Engineer: The target is acylphosphatase from Methanomethylovorans: MVPEYPFMDDGRVLIEVRVCGRVQGVFFRQFTKNTAQELGIVGYARNLSDGCVQVLAEGPKQFVDAFVQRLRVGPPLSRVDSLDVEWKQPSGEFTSFVIRR

The starting binder is this nanobody, with each chain numbered sequentially: EVQLVESGGGLVQPGGSLTLSCAASGFTVSRNIMAWYRQAPGKKRELVAGILKSGITVYMDSVKGRFTISRDNAKNSVYLQMNSLRAEDTAVYYCATIELRTSGGRVEVIPLLWGQGTLVTVSS

The two are predicted to dock like this:
């Protein structure tokens, strides 16, 4: 039997991630957006004035976990020195993943 | 003509290892999102692991660190390496293709094609 509509029963999570290192000017936000779109993650990425990147990501927990692991690697020219995750209540306010100023 | 054929299931003791294989025909595995599901008796079929077109992998929490999904594009096959097996891993394991549909902050996982399944029994 082929299920027509598999149910996601793990619930949504929302995370805020602060990524620091050589993460600006190395296509990190584009890498993050591409990864999010492939995993069905919504939210945003933006550069911070201190050189870090802020990422908000909302989606099913298992997909968000995979998303975080990809951010730890980053694109080829980046170096991720730290990645701090804060777990939050899902807001439901995002409909896509965007790069924000 | 389009099919998925699983193999490699069997009886294994707790703590043991097993490698499942999924041979695809009629389509190219690297152009699809491939996944392993399992169904234990009396339970709903659940996603165990997936590998996206880019090679990104996704795992359910209870298998993370123990199971590894991979694919071999030259052999048009997908594998599930299962280590540190536990009694609760006992199930029929199914290879599948899936589609991810994102709408309004929701992700829908839609299985498109299933194999016939291979039984894994973890028992002392």
């Amino acid at each position: 039997m082929v299920p027509e509509y598999p149910f996601m029963d793990d619930g949504r999570v929302l995370i805020e991630v602060r990524v620091c290192g050589r993460v600006q000017g190395v296509f990190f936000r584009q890498f993050t957006k591409n990864t999010a779109q492939e995993l069905g993650i919504v939210g945003y990425a933006r550069n911070l004035s201190d050189g870090c990147v802020q990422v908000l990501a909302e989606g099913p927990k298992q997909f968000v976990d995979a998303f975080v692991q990809r951010l730890r690697v980053g694109p080829p020219l980046s170096r991720v020195d730290s990645l701090d995750v804060e777990w939050k209540q899902p807001s439901g306010e995002f409909t896509s993943f965007v790069i924000r100023r | 003509e389009v099919q998925l054929v699983e193999s490699g299931g069997g009886l294994v003791q707790p703590g043991g290892s097993l490698t499942l294989s999924c041979a695809a025909s009629g389509f190219t595995v690297s152009r699809n999102i491939m996944a392993w599901y399992r169904q234990a008796p009396g339970k709903k079929r659940e996603l165990v692991a997936g590998i996206l077109k880019s090679g990104i992998t996704v795992y359910m929490d209870s298998v993370k660190g123990r199971f590894t999904i991979s694919r071999d594009n030259a052999k048009n096959s997908v594998y599930l390496q299962m280590n540190s097996l536990r009694a609760e891993d006992t199930a029929v394991y199914y290879c599948a293709t899936i589609e991810l549909r994102t709408s309004g902050g929701r992700v829908e996982v839609i299985p498109l094609l299933w194999g016939q399944g291979t039984l894994v029994t973890v028992s002392s």

Analyst: All structures and binding outcomes here are computed, not measured.

Engineer: Could L52M+R106Y give the binder a tighter hold on the target?

Analyst: Yes, a tighter predicted hold, so this mutant becomes the baseline. In CDR2, Leu52 rested against target Glu38, while the longer, flexible Met52 also reaches Leu39 and Phe63. In CDR3, Arg106 had no steady partner, but Tyr106 lies against target Arg12, plausibly an easier neighbour for a ring than for another positive charge. The pose shifts, and binder Gly105 gains a backbone hydrogen bond to that arginine. Either replacement could be responsible.

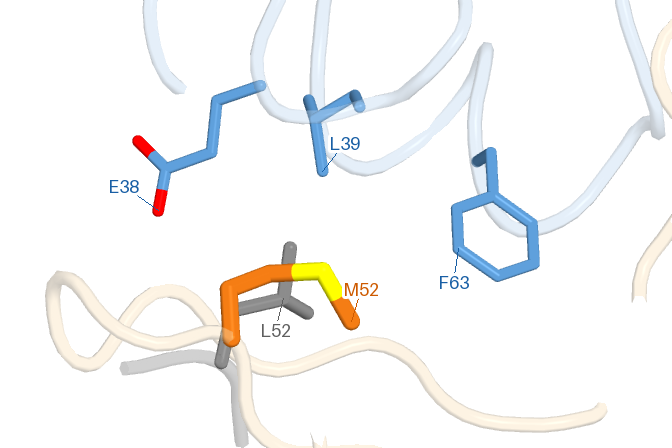
L52M, with the old side chain gray, the new one orange, and target Glu38, Leu39 and Phe63 blue. Here and below, any dashes link polar atoms that lie close in one sampled model; the text follows the consensus of the predictions, so the two can differ.

Engineer: Does R101F+G104R+V107L tend to improve or spoil binding?

Analyst: It is predicted to improve it, and all three replacements carry forward. Binder Val107 touched target Gly40 and Pro60, with a backbone hydrogen bond to Arg12. Leu107 instead spans target Pro60 and Phe63, a nonpolar surface that may suit its extra length. Binder position 101 has no steady contact either way, and 104 only grazes the target.

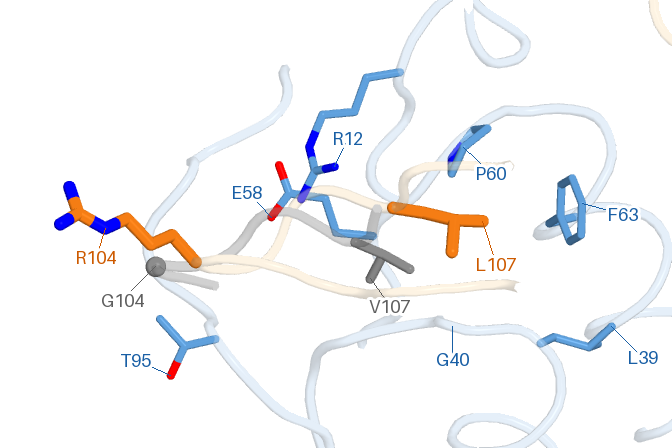
V107L and G104R near target Arg12, Pro60, Phe63 and Thr95.

Engineer: Does I56V+L107R push affinity up or down?

Analyst: Far down, by prediction, so the baseline stays. Binder Ile56 sat against target Leu39 and Arg70, which the shorter valine hardly reaches. Binder Arg107 meets target Gly40 and Pro60 but gives up Phe63. Both replacements probably thin the nonpolar packing.

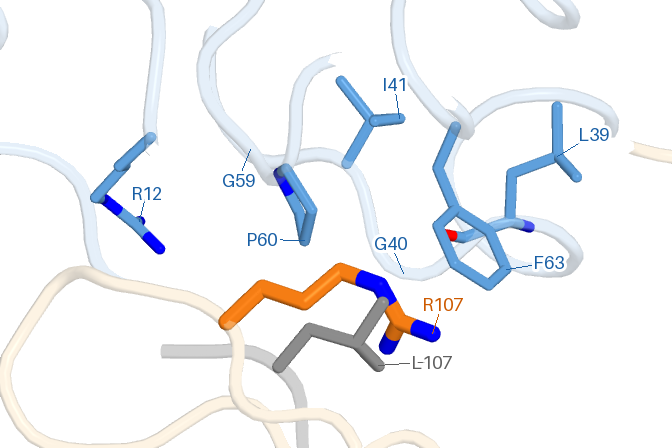
L107R near target Gly40, Pro60 and Phe63.

Engineer: Does S54P+V58T+L107A lose or gain affinity relative to the baseline?

Analyst: It loses a great deal of predicted affinity, and the binder cannot be placed reliably. In the baseline, binder Ser54 hydrogen-bonds to target Glu38 through backbone and side chain, and proline has neither an amide hydrogen nor a hydroxyl to offer. Threonine would bring polarity to where binder Val58 meets target Gln62 and Phe63, while alanine shortens binder position 107. Any of these might contribute.

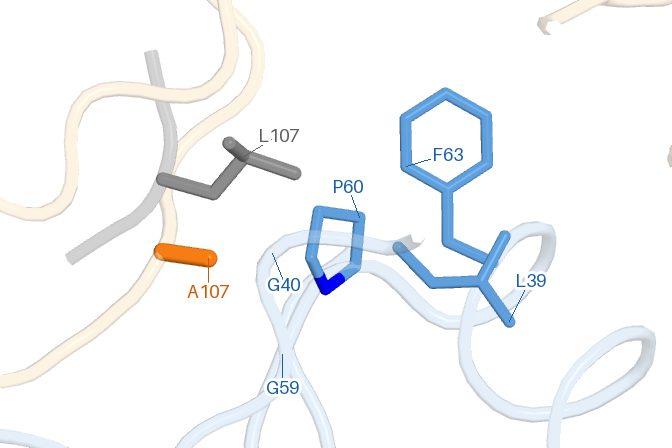
L107A near target Pro60 and Phe63.

Engineer: Could L100F+T102Y+L107Y tighten the hold?

Analyst: No, the modelled hold is looser. Binder Phe100 adds target Gly40 to the leucine's contacts, and binder Tyr102 gains a hydrogen bond to the backbone of target Phe94. But the pose shifts, and binder Tyr107 leaves target Pro60 and Phe63 for Gly40 and Val42, bonding to Arg12 in place of binder Gly105. The bulky rings may fit only by displacing the loop.

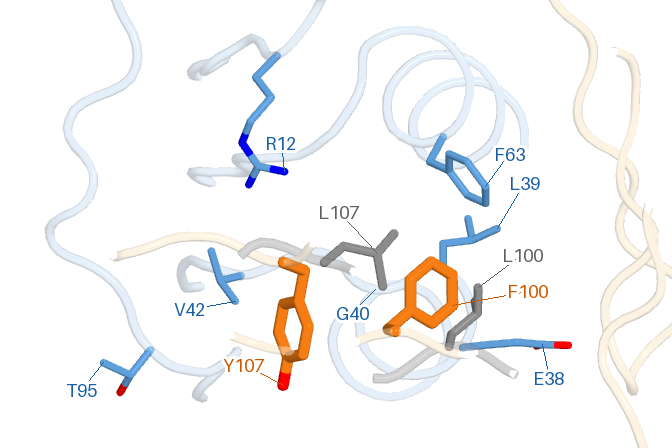
L107Y and L100F near target Arg12, Leu39, Gly40, Val42 and Phe63.

Engineer: Does Y106F+V109L improve or spoil binding?

Analyst: Seemingly neither in the prediction, so the baseline stands. Binder Phe106 lies against target Arg12 as tyrosine did, suggesting the hydroxyl is dispensable. Binder Leu109 keeps the valine's contact with target Phe63 but drops Phe7.

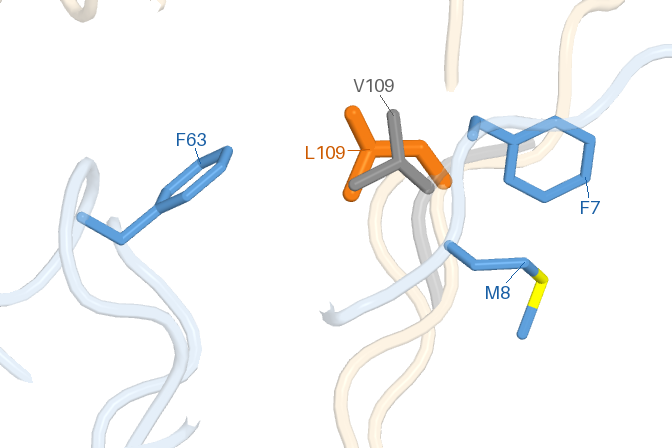
V109L near target Phe7, Met8 and Phe63.

Engineer: Which way does F101R+L107V push affinity?

Analyst: Down, as computed. Binder position 101 still has no lasting partner, while Val107 trades target Phe63 for Gly40. This undoes two earlier replacements, so G104R alone does not explain that gain. The contacts point to binder Leu107, though Phe101 cannot be excluded.

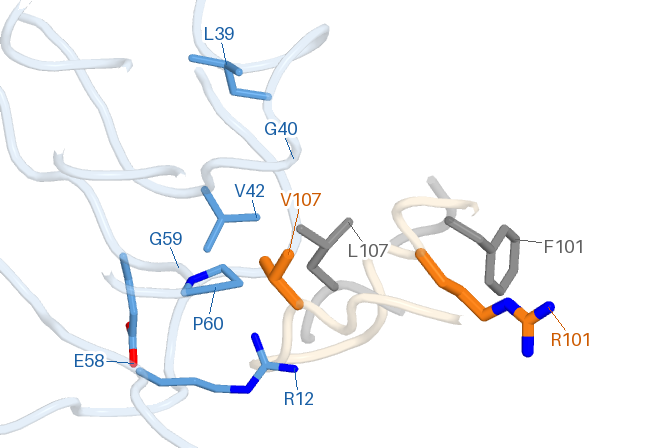
L107V and F101R near target Gly40 and Pro60.

Engineer: Does S54G+Y106K lose or gain affinity?

Analyst: It loses predicted affinity. Without the serine hydroxyl, binder Gly54 keeps only the backbone hydrogen bond to target Glu38. Binder Lys106 still touches target Arg12 but brings a like charge, and binder Gly105 loses its bond there. Either site could explain the drop.

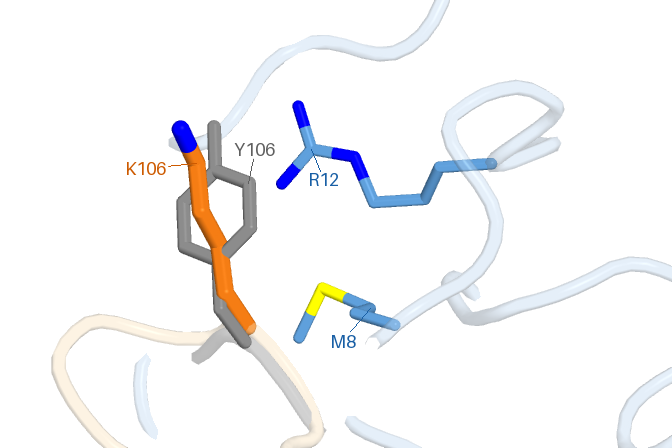
Y106K near target Met8 and Arg12.

Engineer: Could M52I+I56V+L100E give a tighter hold?

Analyst: No, a far looser one is expected, with no dependable pose. Binder Met52, Ile56 and Leu100 all touch target Leu39 in the baseline. Shortening the reach of two and charging the third presumably suits that nonpolar residue poorly, especially beside the target's acidic Glu38.

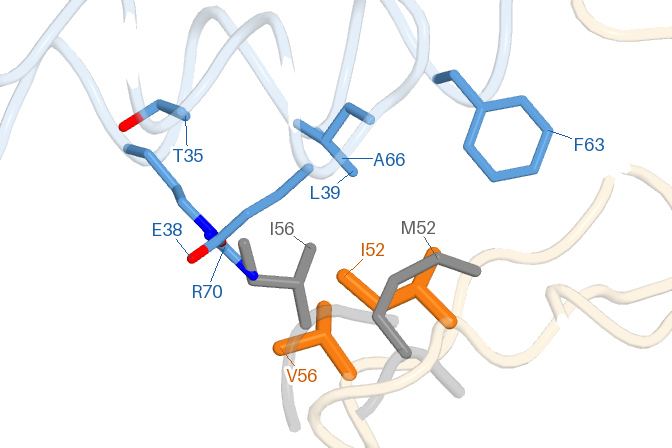
M52I and I56V near target Glu38, Leu39 and Arg70.

Engineer: Does S54R+V58I+L107A tend to improve or spoil binding?

Analyst: It is predicted to spoil it badly. Binder Arg54 keeps the backbone bond to target Glu38 but loses the serine's side-chain bond, despite its complementary charge. Binder Ile58 loses target Gln62, and binder Ala107 loses target Phe63. Binder Met52 regains a contact with that ring, absent from the baseline, apparently without compensating.

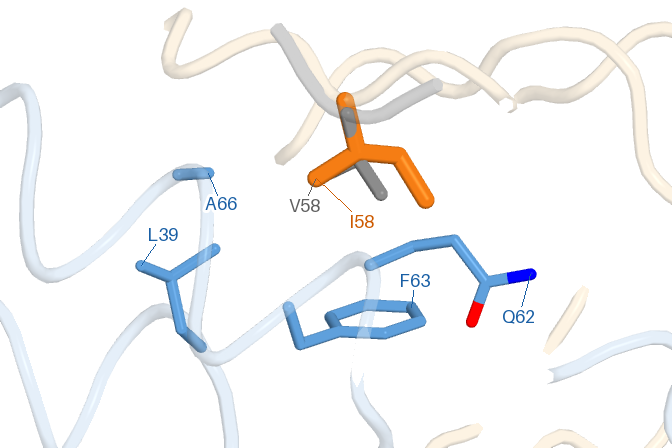
V58I near target Gln62, Phe63 and Ala66.

Engineer: Does Y59T+V109I move affinity up or down?

Analyst: Up, by prediction, making this the new baseline. Binder position 59 only brushes target Gln62 before and after, but binder Met60 and Asp61 now settle against it. Binder Ile109 keeps target Phe63 and drops Phe7. The smaller threonine may let its neighbours approach, though neither replacement is tested alone.

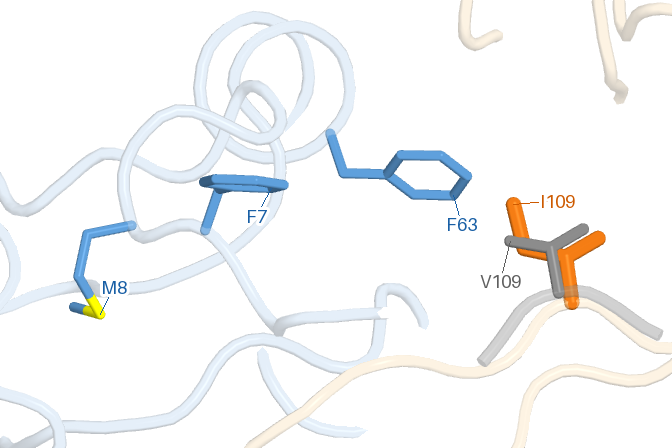
V109I near target Phe7, Met8 and Phe63.

Engineer: Does V58K+L107N lose or gain affinity against that baseline?

Analyst: It loses heavily in the prediction, and no trustworthy pose emerges. Binder Val58 and Leu107 both lay against target Phe63. A charge and a polar amide are likely poor substitutes, since both are costly to remove from water.

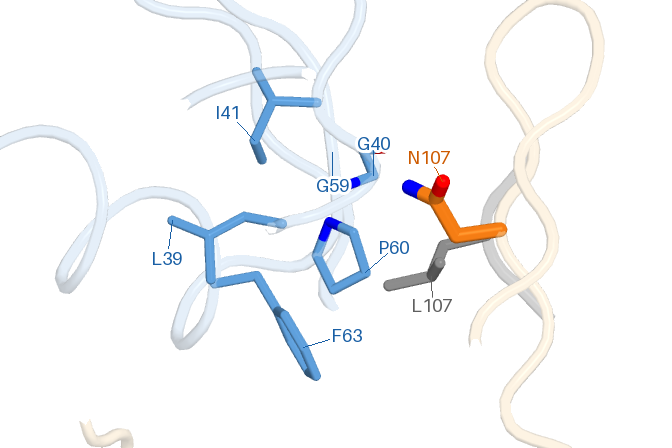
L107N, laid onto the earlier design's pose, near target Pro60 and Phe63.

Engineer: Could K53R+L100Y strengthen the hold?

Analyst: No, the computed hold is much looser. Binder position 53 only skims target Glu38 either way. Where binder Leu100 touched target Leu39, tyrosine adds Glu38 and Gly40 and hydrogen-bonds to the Glu38 backbone. Binder Gly105 loses its bond to target Arg12, but the contacts hardly explain so large a fall.

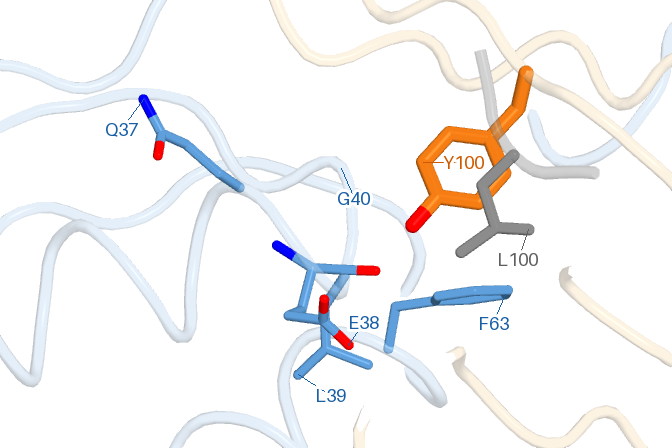
L100Y near target Glu38, Leu39 and Gly40.

Engineer: Does S54H+T102R+G105E improve or spoil binding?

Analyst: It spoils predicted binding severely. Binder His54 still hydrogen-bonds to target Glu38, but no longer through its backbone. Binder Arg102 rests on target Val42, which threonine only grazed. Binder Glu105 keeps the backbone bond to target Arg12, yet binder Tyr106 comes away from it. Larger side chains may distort these turns.

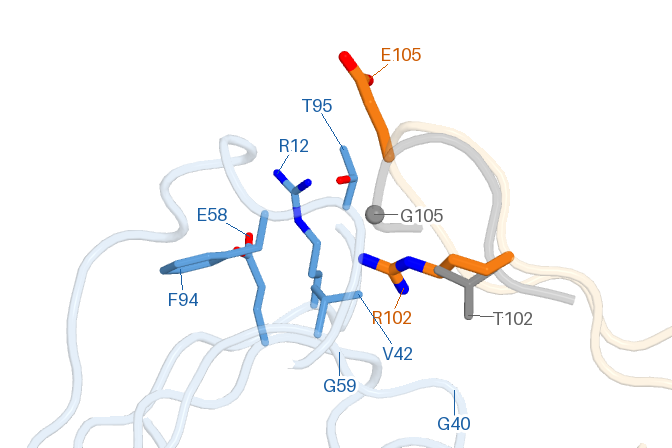
T102R and G105E near target Arg12, Val42 and Thr95.

Engineer: Does I56Y+V58E push affinity up or down?

Analyst: Sharply down, as modelled, with the binder's placement uncertain. Binder Ile56 fitted against target Leu39 and Arg70, and binder Val58 against target Gln62 and Phe63. Tyrosine may crowd the first site, and glutamate may bury a charge in the second.

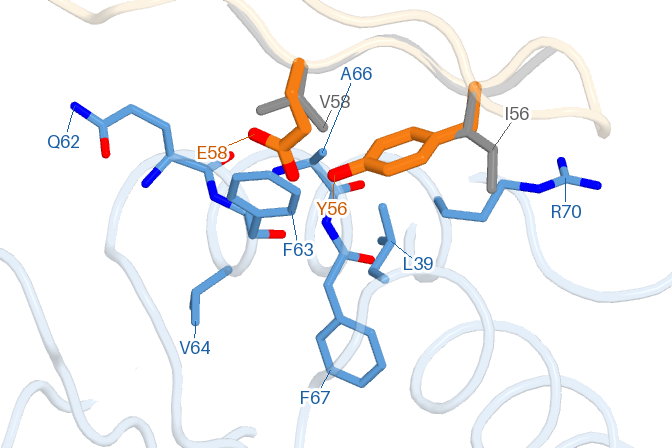
V58E and I56Y, laid onto the earlier design's pose, near target Leu39, Gln62, Phe63 and Arg70.

Engineer: Does L100V+T102L lose or gain affinity?

Analyst: Neither gain nor loss is predicted, so the baseline remains. The shorter binder Val100 lets go of target Leu39, while binder Leu102 firms up the threonine's faint contacts with target Gly40 and Val42. The effects may cancel, or both may be small.

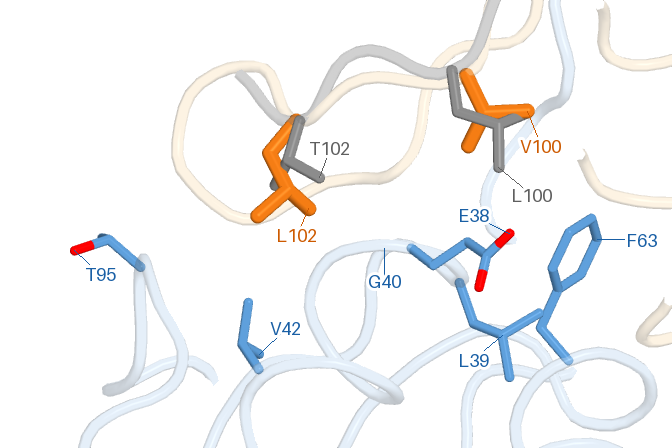
T102L and L100V near target Leu39, Gly40 and Val42.

Engineer: Could G105L+I109V give a tighter hold?

Analyst: No, a looser predicted hold. Binder Leu105 loses the glycine's backbone bond to target Arg12, and binder Tyr106 slips off that residue too. Binder Val109 meets target Met8 instead of Phe63. The loop may need glycine's flexibility, isoleucine's reach, or both.

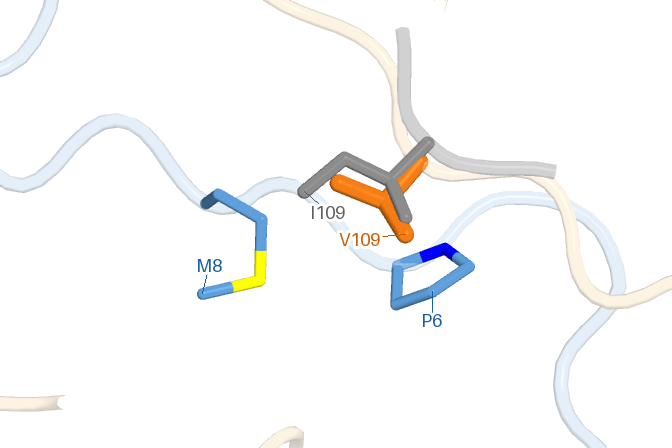
I109V, with the old binder laid onto the new pose, near target Pro6 and Met8.

Engineer: Does R104Q+G105W+Y106D tend to improve or spoil binding?

Analyst: It is expected to spoil it greatly. Binder position 104 stays marginal, and binder Trp105 keeps the backbone bond to target Arg12 while adding Gly92. However, the pose shifts, and binder Asp106 scarcely reaches target Arg12. An opposite charge may be no substitute for a ring there, though the tryptophan's bulk could also be responsible.

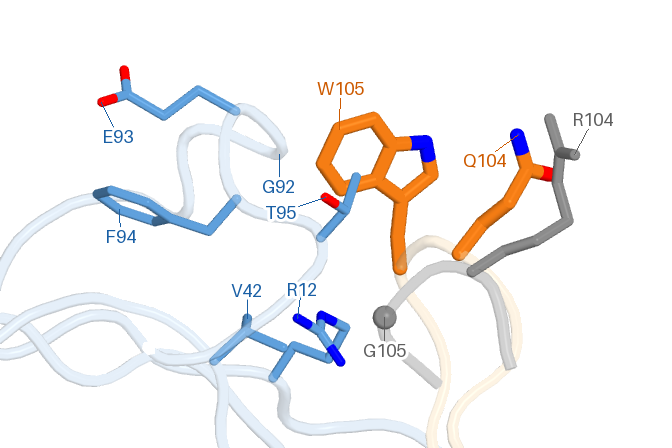
G105W and R104Q near target Arg12, Gly92, Phe94 and Thr95.

Engineer: Which design comes out best overall?

Analyst: The one carrying L52M+Y59T+R101F+G104R+R106Y+V107L+V109I, with a confidently modelled interface and far better predicted binding than the start. Its sequence is: EVQLVESGGGLVQPGGSLTLSCAASGFTVSRNIMAWYRQAPGKKRELVAGIMKSGITVTMDSVKGRFTISRDNAKNSVYLQMNSLRAEDTAVYYCATIELFTSRGYLEIIPLLWGQGTLVTVSS

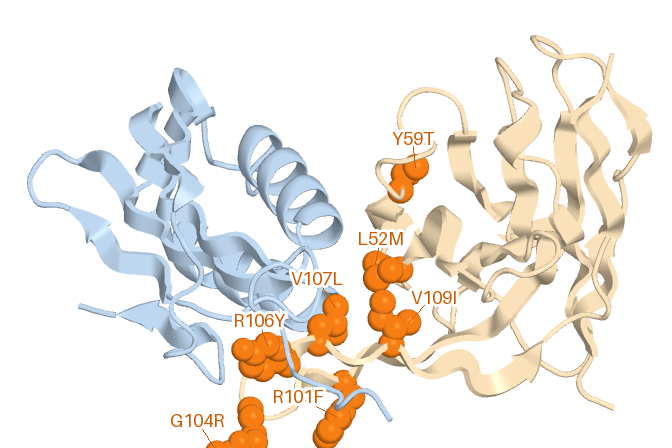
The whole final complex, with the target pale blue, the binder pale orange, and side chains that differ from the start as orange spheres.

Engineer: What does this target want from a binder?

Analyst: The predictions favor medium-sized nonpolar side chains over the target's Leu39, Pro60 and Phe63, supplied by binder Met52, Ile56, Val58, Leu100, Leu107 and Ile109. Around that patch they favor small residues making hydrogen bonds: binder Ser54 to target Glu38, and binder Gly105 to target Arg12, which also takes an aromatic ring from binder position 106. In the framework, binder Met60 and Asp61 lean on target Gln62, and binder Asp61 and Lys64 form salt bridges with target Lys61 and Asp65 respectively, though each also has a like charge nearby and no mutant tests them.

Because replacements come in groups, rules for single positions are inferences. With that caution, the predictions argue against polar or charged residues at binder positions 58 and 107, shortening 56 or 107, a ring or acid at 100, enlarging 54 or 105, and a charge at 106. Modest nonpolar exchanges at 100 and 109 appear tolerable, but adding contacts with bulky side chains does not by itself improve predicted binding.